# Mutating a nanobody against a NADAR domain

The target was a NADAR domain-containing protein from Cellvibrionaceae. Its site combined a helical surface, bearing hydrophobic and basic side chains, with a neighbouring strand. Structures and binding effects all came from computational prediction, not measurement.

Target: MFAHNTEFEHAIAFSRFDAAHFLSTHAQSSFELEGQCWTSAEHYYQTMKYVNTAYAQRIAAAPSAQEAYRLGNVWWRRKRADFKTVRKTLMTRAIYSIAIQNNDVASALLETGDQLIIENSAYQHFWGIGRDQRGENQLGNIWMDVRQKLREKSQQAQGE

Starting nanobody: DVQLVESGGGLVQPGGSLRLSCAASGDISSIFARGWYRQAPGKQRELVATIYSLGRTNYADSVKGRFTISRDNAKNTVYLQMNSLRPEDTAVYYCNAERFSGIMDFDDYWGQGTLVTVSS

Structure prediction before any mutation:
């Protein structure tokens, strides 16, 4: 039995896979990170699964975020040993870099105020809330943390 | 720890120019972004310009075409060249440096600020 969370009724919802949404990791919001230019957060995230391999270079050069996602999720390719430990950090670095390097993204994010942000595609339980609304919503959490960090950079330093 | 020291602020007439400098010292090897923010009296601090590791730059719309951020890696110094200054550019200018310091941690370092006054 599902409990419907009324908090989600007023949340800002996005899908990781909707390239038209500024919160999506598929969006073409380019950024510089770790000595490279990246076409989307998805390109960076999927590439970093296979760091220091020729396959990573193929993912980084993918013509779209959808292709980068597909290449990064082939079942027979061995990911870096520590991927589960670092995956949230990797996504956080990409999202923060996008926000500080793209003024339109920063502005749109700040306009969300204090609203809850959720990733609501059906099968994302770590990154989103999932179909049963019990997922960890880590993409939403990252965007809300980045939102708060942008506000902090707008405030005068402590110790006035 | 990272220490940032600004210099170059002062009083200038409208239409004039000024160059700010920000020298960095300490543990700077992991810094991915360097930049300038400003705070006018009674207002929130706002981004002016940022420069990233490969030289990508980002500017506030209000300063595009008038201000240029640059760096000298040998001196660990970032510059803000401010041309065609206007009275609304009057503010305390803070340099900023940023690094990732762990999961969900974004360390910001700030200088003490340098006052720029644009006044006839």
């Amino acid at each position: 039995m599902f409990a419907h969370n009324t908090e989600f009724e007023h949340a800002i919802a996005f899908s990781r896979f909707d390239a038209a949404h500024f919160l999506s990791t598929h969006a073409q919001s380019s950024f510089e990170l770790e000595g490279q230019c990246w076409t989307s957060a998805e390109h960076y995230y999927q590439t970093m699964k296979y760091v220091n391999t020729a396959y990573a270079q193929r993912i980084a050069a993918a013509p779209s975020a959808q292709e980068a996602y597909r290449l990064g999720n082939v079942w027979w390719r061995r990911k870096r040993a520590d991927f589960k430990t670092v995956r949230k950090t990797l996504m956080t670095r990409a999202i923060y870099s996008i926000a500080i390097q793209n003024n339109d993204v920063a502005s749109a994010l700040l306009e969300t105020g204090d609203q809850l942000i959720i990733e609501n595609s059906a099968y994302q339980h770590f990154w989103g809330i999932g179909r049963d609304q019990r997922g960890e919503n880590q993409l939403g959490n990252i965007w809300m943390d980045v939102r708060q960090k942008l506000r902090e950079k707008s405030q005068q330093a402590q110790g006035e | 720890d990272v220490q940032l020291v600004e210099s170059g602020g002062g009083l200038v007439q409208p239409g004039g120019s000024l160059r700010l400098s920000c020298a960095a010292s300490g543990d700077i090897s992991s810094i991915f972004a360097r930049g300038w923010y400003r705070q006018a009296p009674g207002k929130q601090r706002e981004l002016v310009a940022t420069i990233y590791s490969l030289g990508r730059t980002n500017y506030a719309d209000s300063v595009k075409g008038r201000f240029t951020i640059s760096r000298d890696n040998a001196k660990n110094t970032v510059y803000l060249q401010m041309n065609s200054l206007r009275p609304e550019d009057t503010a305390v200018y803070y340099c900023n440096a940023e690094r990732f310091s762990g999961i969900m941690d974004f360390d910001d370092y700030w200088g003490q600020g340098t006052l720029v006054t644009v006044s006839s």

Numbering is sequential along each chain, not an antibody scheme. Each round mutated the template, the best design so far. Mutated residues belong to the binder and their contact partners to the target.

## The helical face and adjacent strand

Round 1 combined L54A, F100Y and F106W. Leu54 had rested against the target's strand, and both phenylalanines against target Tyr96. The variant was predicted to perform far worse than the template. No reliable pose emerged, leaving the cause unclear, although the enlarged rings may have crowded the helix.

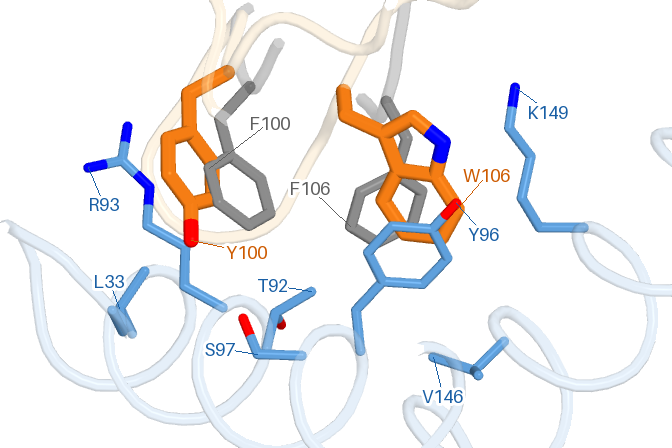
F100Y and F106W overlaid on the template's pose near target Arg93, Tyr96 and Lys149, with old side chains gray, new ones orange and target residues blue. The close-ups each come from a single predicted structure, whose polar contacts are dashed; the discussion ignores those that don't recur across predictions.

Round 2 introduced Y52R, S53G and R56V in CDR2. Tyr52 had contacted target Ile100 and Gln101, Ser53 had bonded to Glu32, and Arg56 to Ser30, Glu32 and Gln101. These mutations severely undermined the modelled interaction. The binder could not be placed confidently; valine cannot reproduce arginine's side-chain hydrogen bonds, which may have contributed.

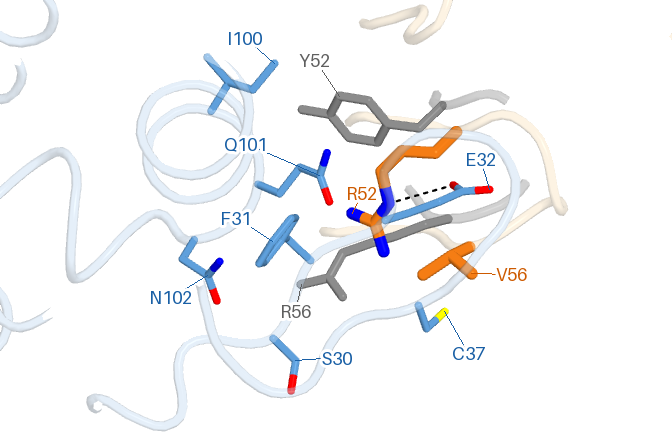
R56V and Y52R near target Ser30, Glu32 and Gln101.

Round 3 made Y52F, I103G and M104I. Tyr52 had hydrogen-bonded to the target's Ile100 backbone, Ile103 had grazed Thr89, and Met104 had touched Lys88, Thr92 and Asp145. With these in place, the binder was predicted to outbind the template, and replaced it. Phe52 still packed against Ile100 and Gln101, suggesting that the ring mattered more than its hydroxyl. Gly103 remained peripheral and Ile104 kept Lys88 and Thr92, so the contacts did not explain the gain.

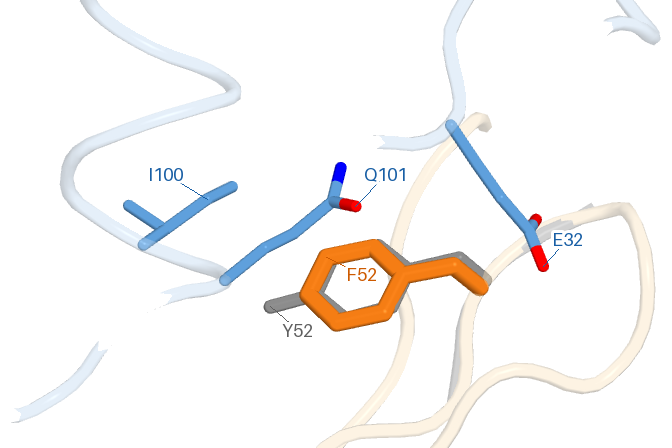
Y52F beside target Ile100 and Gln101.

Round 4 combined F32Y, E98M, I104Y and F106L. Phe32 had touched target Tyr96 and Ile100; Glu98, Tyr96 and Lys153; Ile104, Lys88 and Thr92; and Phe106, Thr92, Tyr96 and Lys149. Predicted binding was tighter, and this variant became the template. Tyr32 packed against Leu33 and hydrogen-bonded to Ser97 and Gln101. Met98 and Leu106 covered Ile100, Tyr104 met Lys88 and Thr89, and binder Asp105 gained a bond to Tyr96. Together, better-matched polar and hydrophobic contacts may have outweighed the lost Glu98 salt bridge.

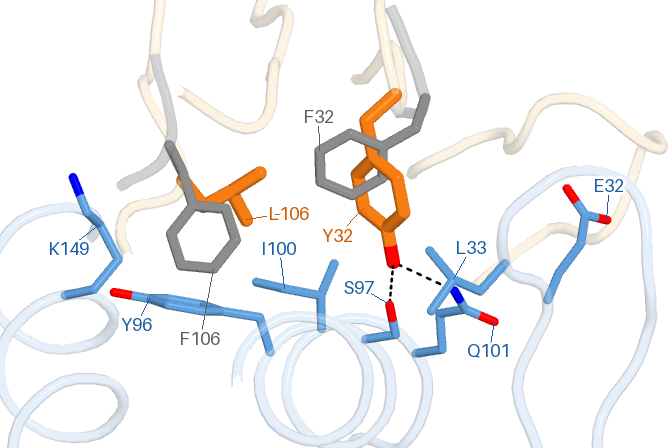
F106L and F32Y near target Tyr96, Ser97, Ile100 and Gln101.

## CDR2 and the polar contacts

Round 5 tested S53G, L54F and D108F. Ser53 and Leu54 had bonded to target Glu32, and Asp108 had formed salt bridges with Lys149 and Lys153. By the model's reckoning, this was a much weaker binder. Gly53 lost contact, Phe54 touched only Gly35, and Phe108 merely lay against the lysines, suggesting that packing could not replace the polar pairings.

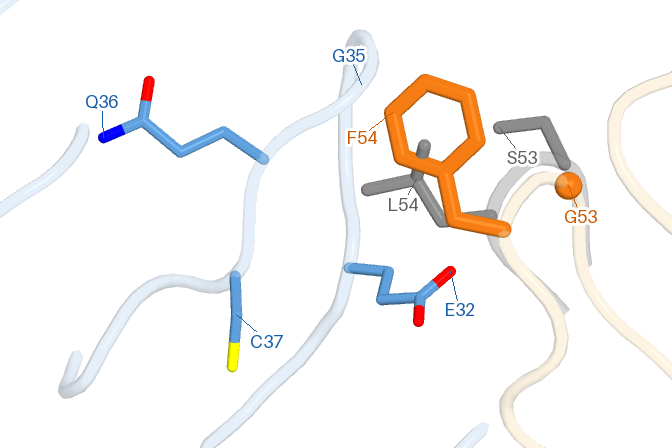
L54F and S53G near target Glu32, Gly35 and Gln36.

Round 6 made A33G, Y104V, D105Y and D107N. Ala33 and Asp107 had no stable partners, Tyr104 touched target Lys88 and Thr89, and Asp105 linked Tyr96 and Lys149. The variant's predicted performance fell far below the template's. No dependable pose was found; removing acidic groups near a basic surface was one possible cause.

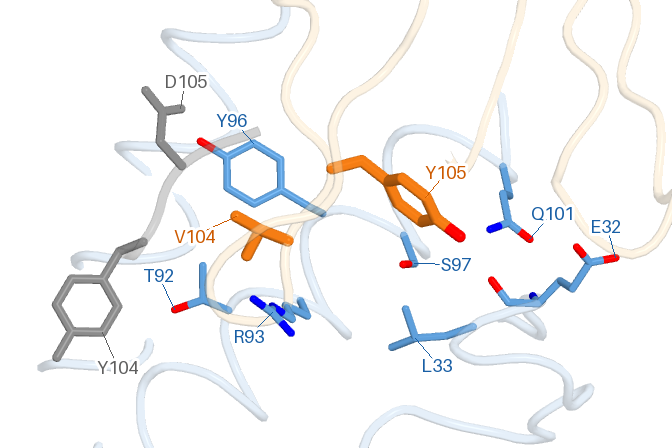
D105Y and Y104V overlaid on the template's pose, with target Thr92, Arg93 and Tyr96.

Round 7 combined S53G, R56S, N58S and D105N. Ser53 and Arg56 had engaged the target's strand, Asn58 had bonded to Ile100 and Asn103, and Asp105 to Tyr96 and Lys149. The mutations greatly weakened the computed interaction. Ser56 held only Glu32, Gly53 and Ser58 made glancing contact, and Asn105 disengaged. The serines probably lacked reach, and asparagine lacked the charge for a salt bridge.

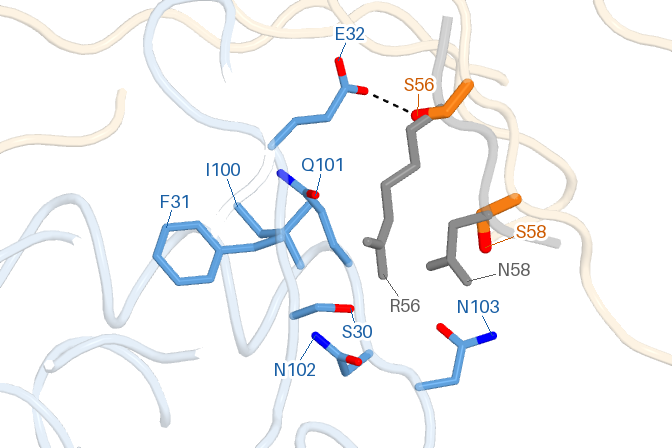
R56S and N58S near target Glu32, Gln101 and Asn103.

Round 8 introduced N58S, Y59I and D105R. Asn58 and the Tyr59 backbone had bonded to target Asn103, and Asp105 had paired with Lys149. The resulting binder was expected to underperform the template badly. Its pose was uncertain, but arginine facing Lys149 could have turned attraction into repulsion.

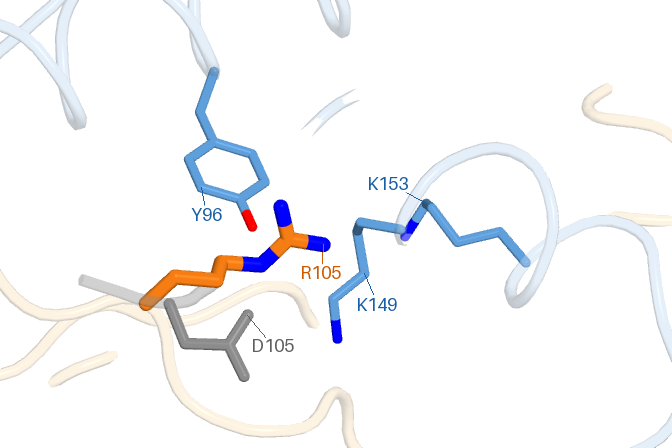
D105R overlaid on the template's pose near target Tyr96, Lys149 and Lys153.

## The aromatic and aliphatic contacts

Round 9 made Y32M, F52R, G55V and L106I. Tyr32 had bonded to target Ser97 and Gln101, Phe52 and Leu106 had covered Ile100, and Gly55 had brushed Glu32. Binding was predicted to be far looser. No trustworthy complex formed. As in round 2, arginine at position 52 may have suited Ile100 poorly.

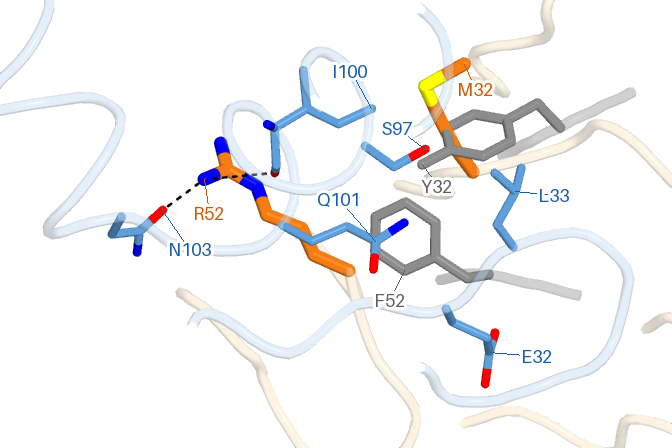
Y32M and F52R near target Ser97, Ile100 and Gln101.

Round 10 tested F100W, D105E and L106I. Phe100 had lain against target Arg93 and Tyr96, while Asp105 and Leu106 both engaged Tyr96 and Lys149. The model judged this a weaker binder. Trp100 added Leu33, but Glu105 lost both partners and Ile106 kept only Tyr96. Side-chain length and branching apparently mattered even where chemistry was conserved.

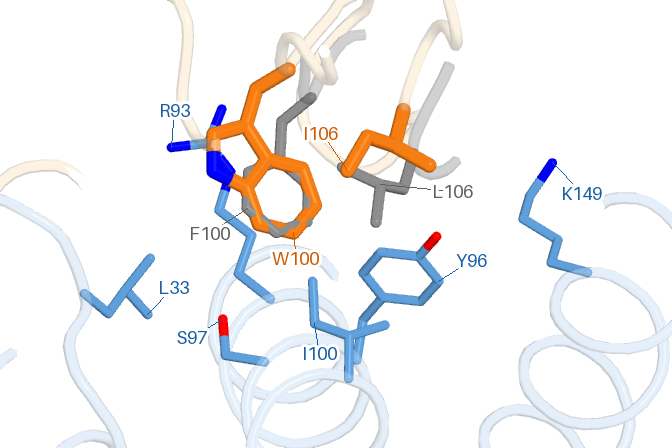
F100W and L106I near target Leu33, Tyr96 and Ile100.

Round 11 combined Y32H, R56Y, N96S and D105E. Tyr32 and Arg56 had both bonded to target Gln101, Asn96 had grazed Lys153, and Asp105 had paired with Lys149. The variant performed far worse than the template in the prediction. His32 bonded to Ser97 but not Gln101, Tyr56 kept only Gln101, and Ser96 and Glu105 had no steady partners. The thinner polar network was a likely cause.

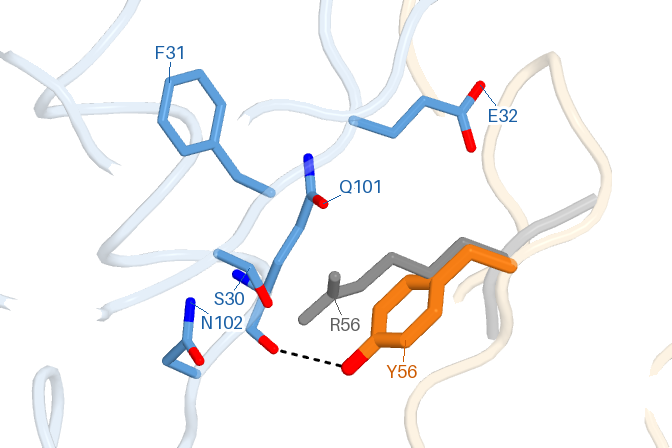
R56Y near target Ser30, Glu32 and Gln101.

Round 12 made Y59R, M98N and F100S. Tyr59 had bonded to target Asn103, Met98 had covered Ile100, and Phe100 had met Arg93 and Tyr96. The predicted interaction was heavily eroded. No pose was reliable; small polar replacements plausibly left the hydrophobic patch uncovered.

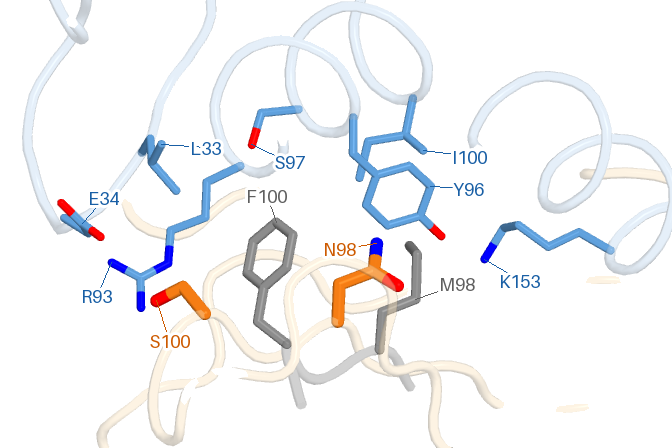
F100S and M98N near target Arg93, Tyr96 and Ile100.

Round 13 introduced Y32F, F52L, Y59K and D108E. Tyr32 had bonded to target Ser97 and Gln101, Phe52 had covered Ile100, Tyr59 had met Asn103, and Asp108 had bridged both lysines. So mutated, the binder was predicted to fall well short of the template. Lys59 preserved the backbone bond, but Phe32 touched only Ile100, Leu52 left it, and Glu108 bridged only Lys153. These small losses probably added up.

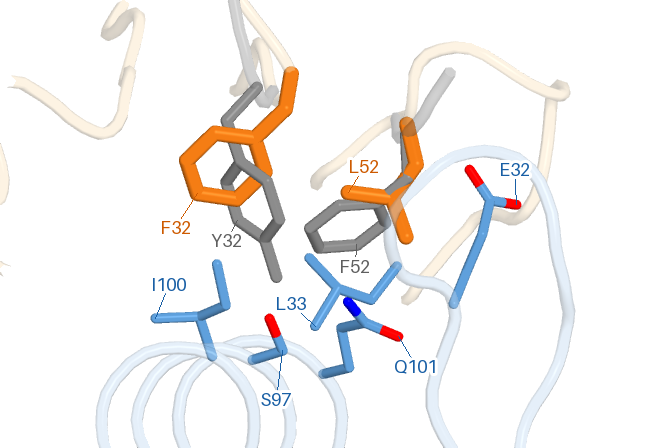
Y32F and F52L near target Ser97, Ile100 and Gln101.

## The lysine pair and the Asn103 region

Round 14 combined N58R, L106G and D108Y. Asn58 had bonded to target Ile100 and Asn103, Leu106 had covered Tyr96 and Ile100, and Asp108 had held both lysines. Computed binding was much looser. The pose shifted, all three positions disengaged, and binder Tyr32 left Leu33 and Ser97, suggesting that too many anchors had gone at once.

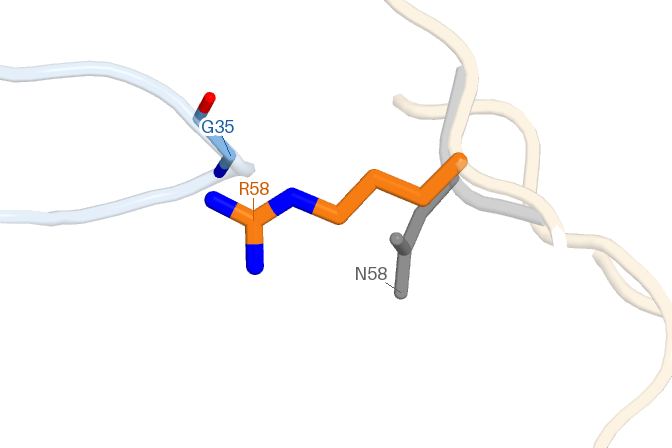
N58R with target Gly35, the template overlaid on the variant's pose.

Round 15 made R56E, N58D, Y104F and D105R. Arg56 and Asn58 had engaged target Gln101 and its neighbours, Tyr104 had touched Lys88 and Thr89, and Asp105 had paired with Lys149. The model rated the variant a far weaker binder. It gave no convincing pose; Glu56 near Glu32 and Arg105 near Lys149 would both have brought like charges together.

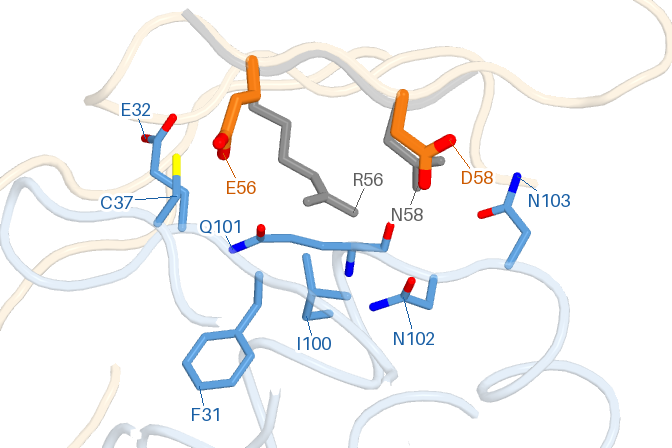
R56E and N58D overlaid on the template's pose near target Glu32, Gln101 and Asn103.

Round 16 tested N96H, L106F and D108Y. Asn96 had brushed target Lys153, Leu106 had covered Tyr96 and Ile100, and Asp108 had bridged Lys149 and Lys153. The variant's predicted performance was far below the template's. His96 and Tyr108 packed against Lys153, and Tyr108 bonded to Tyr96, but Phe106 missed Ile100. The new contacts apparently could not offset this and the lost salt bridges.

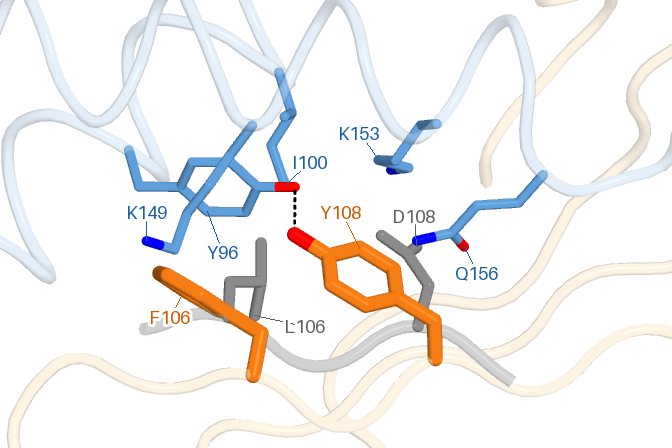
L106F and D108Y near target Tyr96, Ile100, Lys149 and Lys153.

## The whole interface

The round 4 design was the best overall, carrying F32Y, Y52F, E98M, I103G, M104Y and F106L. It was predicted to bind far better than the starting nanobody, with a confidently modelled interface.

Final nanobody: DVQLVESGGGLVQPGGSLRLSCAASGDISSIYARGWYRQAPGKQRELVATIFSLGRTNYADSVKGRFTISRDNAKNTVYLQMNSLRPEDTAVYYCNAMRFSGGYDLDDYWGQGTLVTVSS

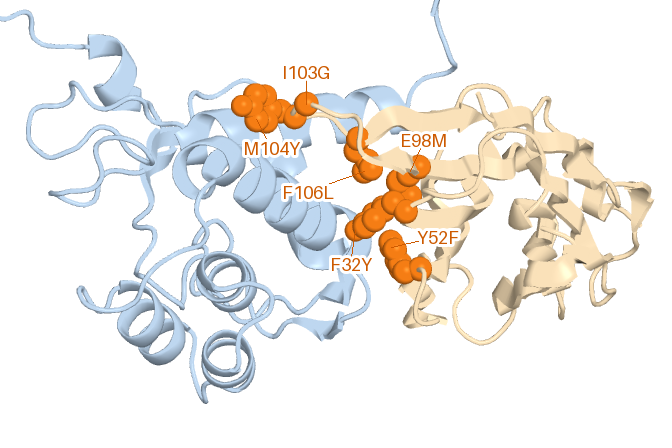
The final complex, with the target pale blue, the binder pale orange and side chains differing from the start as orange spheres.

Because mutations always came in groups, individual preferences remained inferences. The predictions favored hydrophobic cover for target Tyr96 and Ile100, supplied by binder Phe52, Met98, Phe100 and Leu106, with Tyr32 adding a hydroxyl for target Ser97 and Gln101. In CDR2, they favored keeping Ser53, Leu54, the long hydrogen-bond donor Arg56 and Asn58 along the target's strand and the Gln101 to Asn103 stretch. Target Lys149 and Lys153 were best matched by short acidic side chains, binder Asp105 and Asp108, while framework Arg45 held the nearby target backbone.

The predictions argued against shortening the CDR2 side chains, facing like charges, putting polar groups on the hydrophobic patch, and replacing either aspartate, even with glutamate.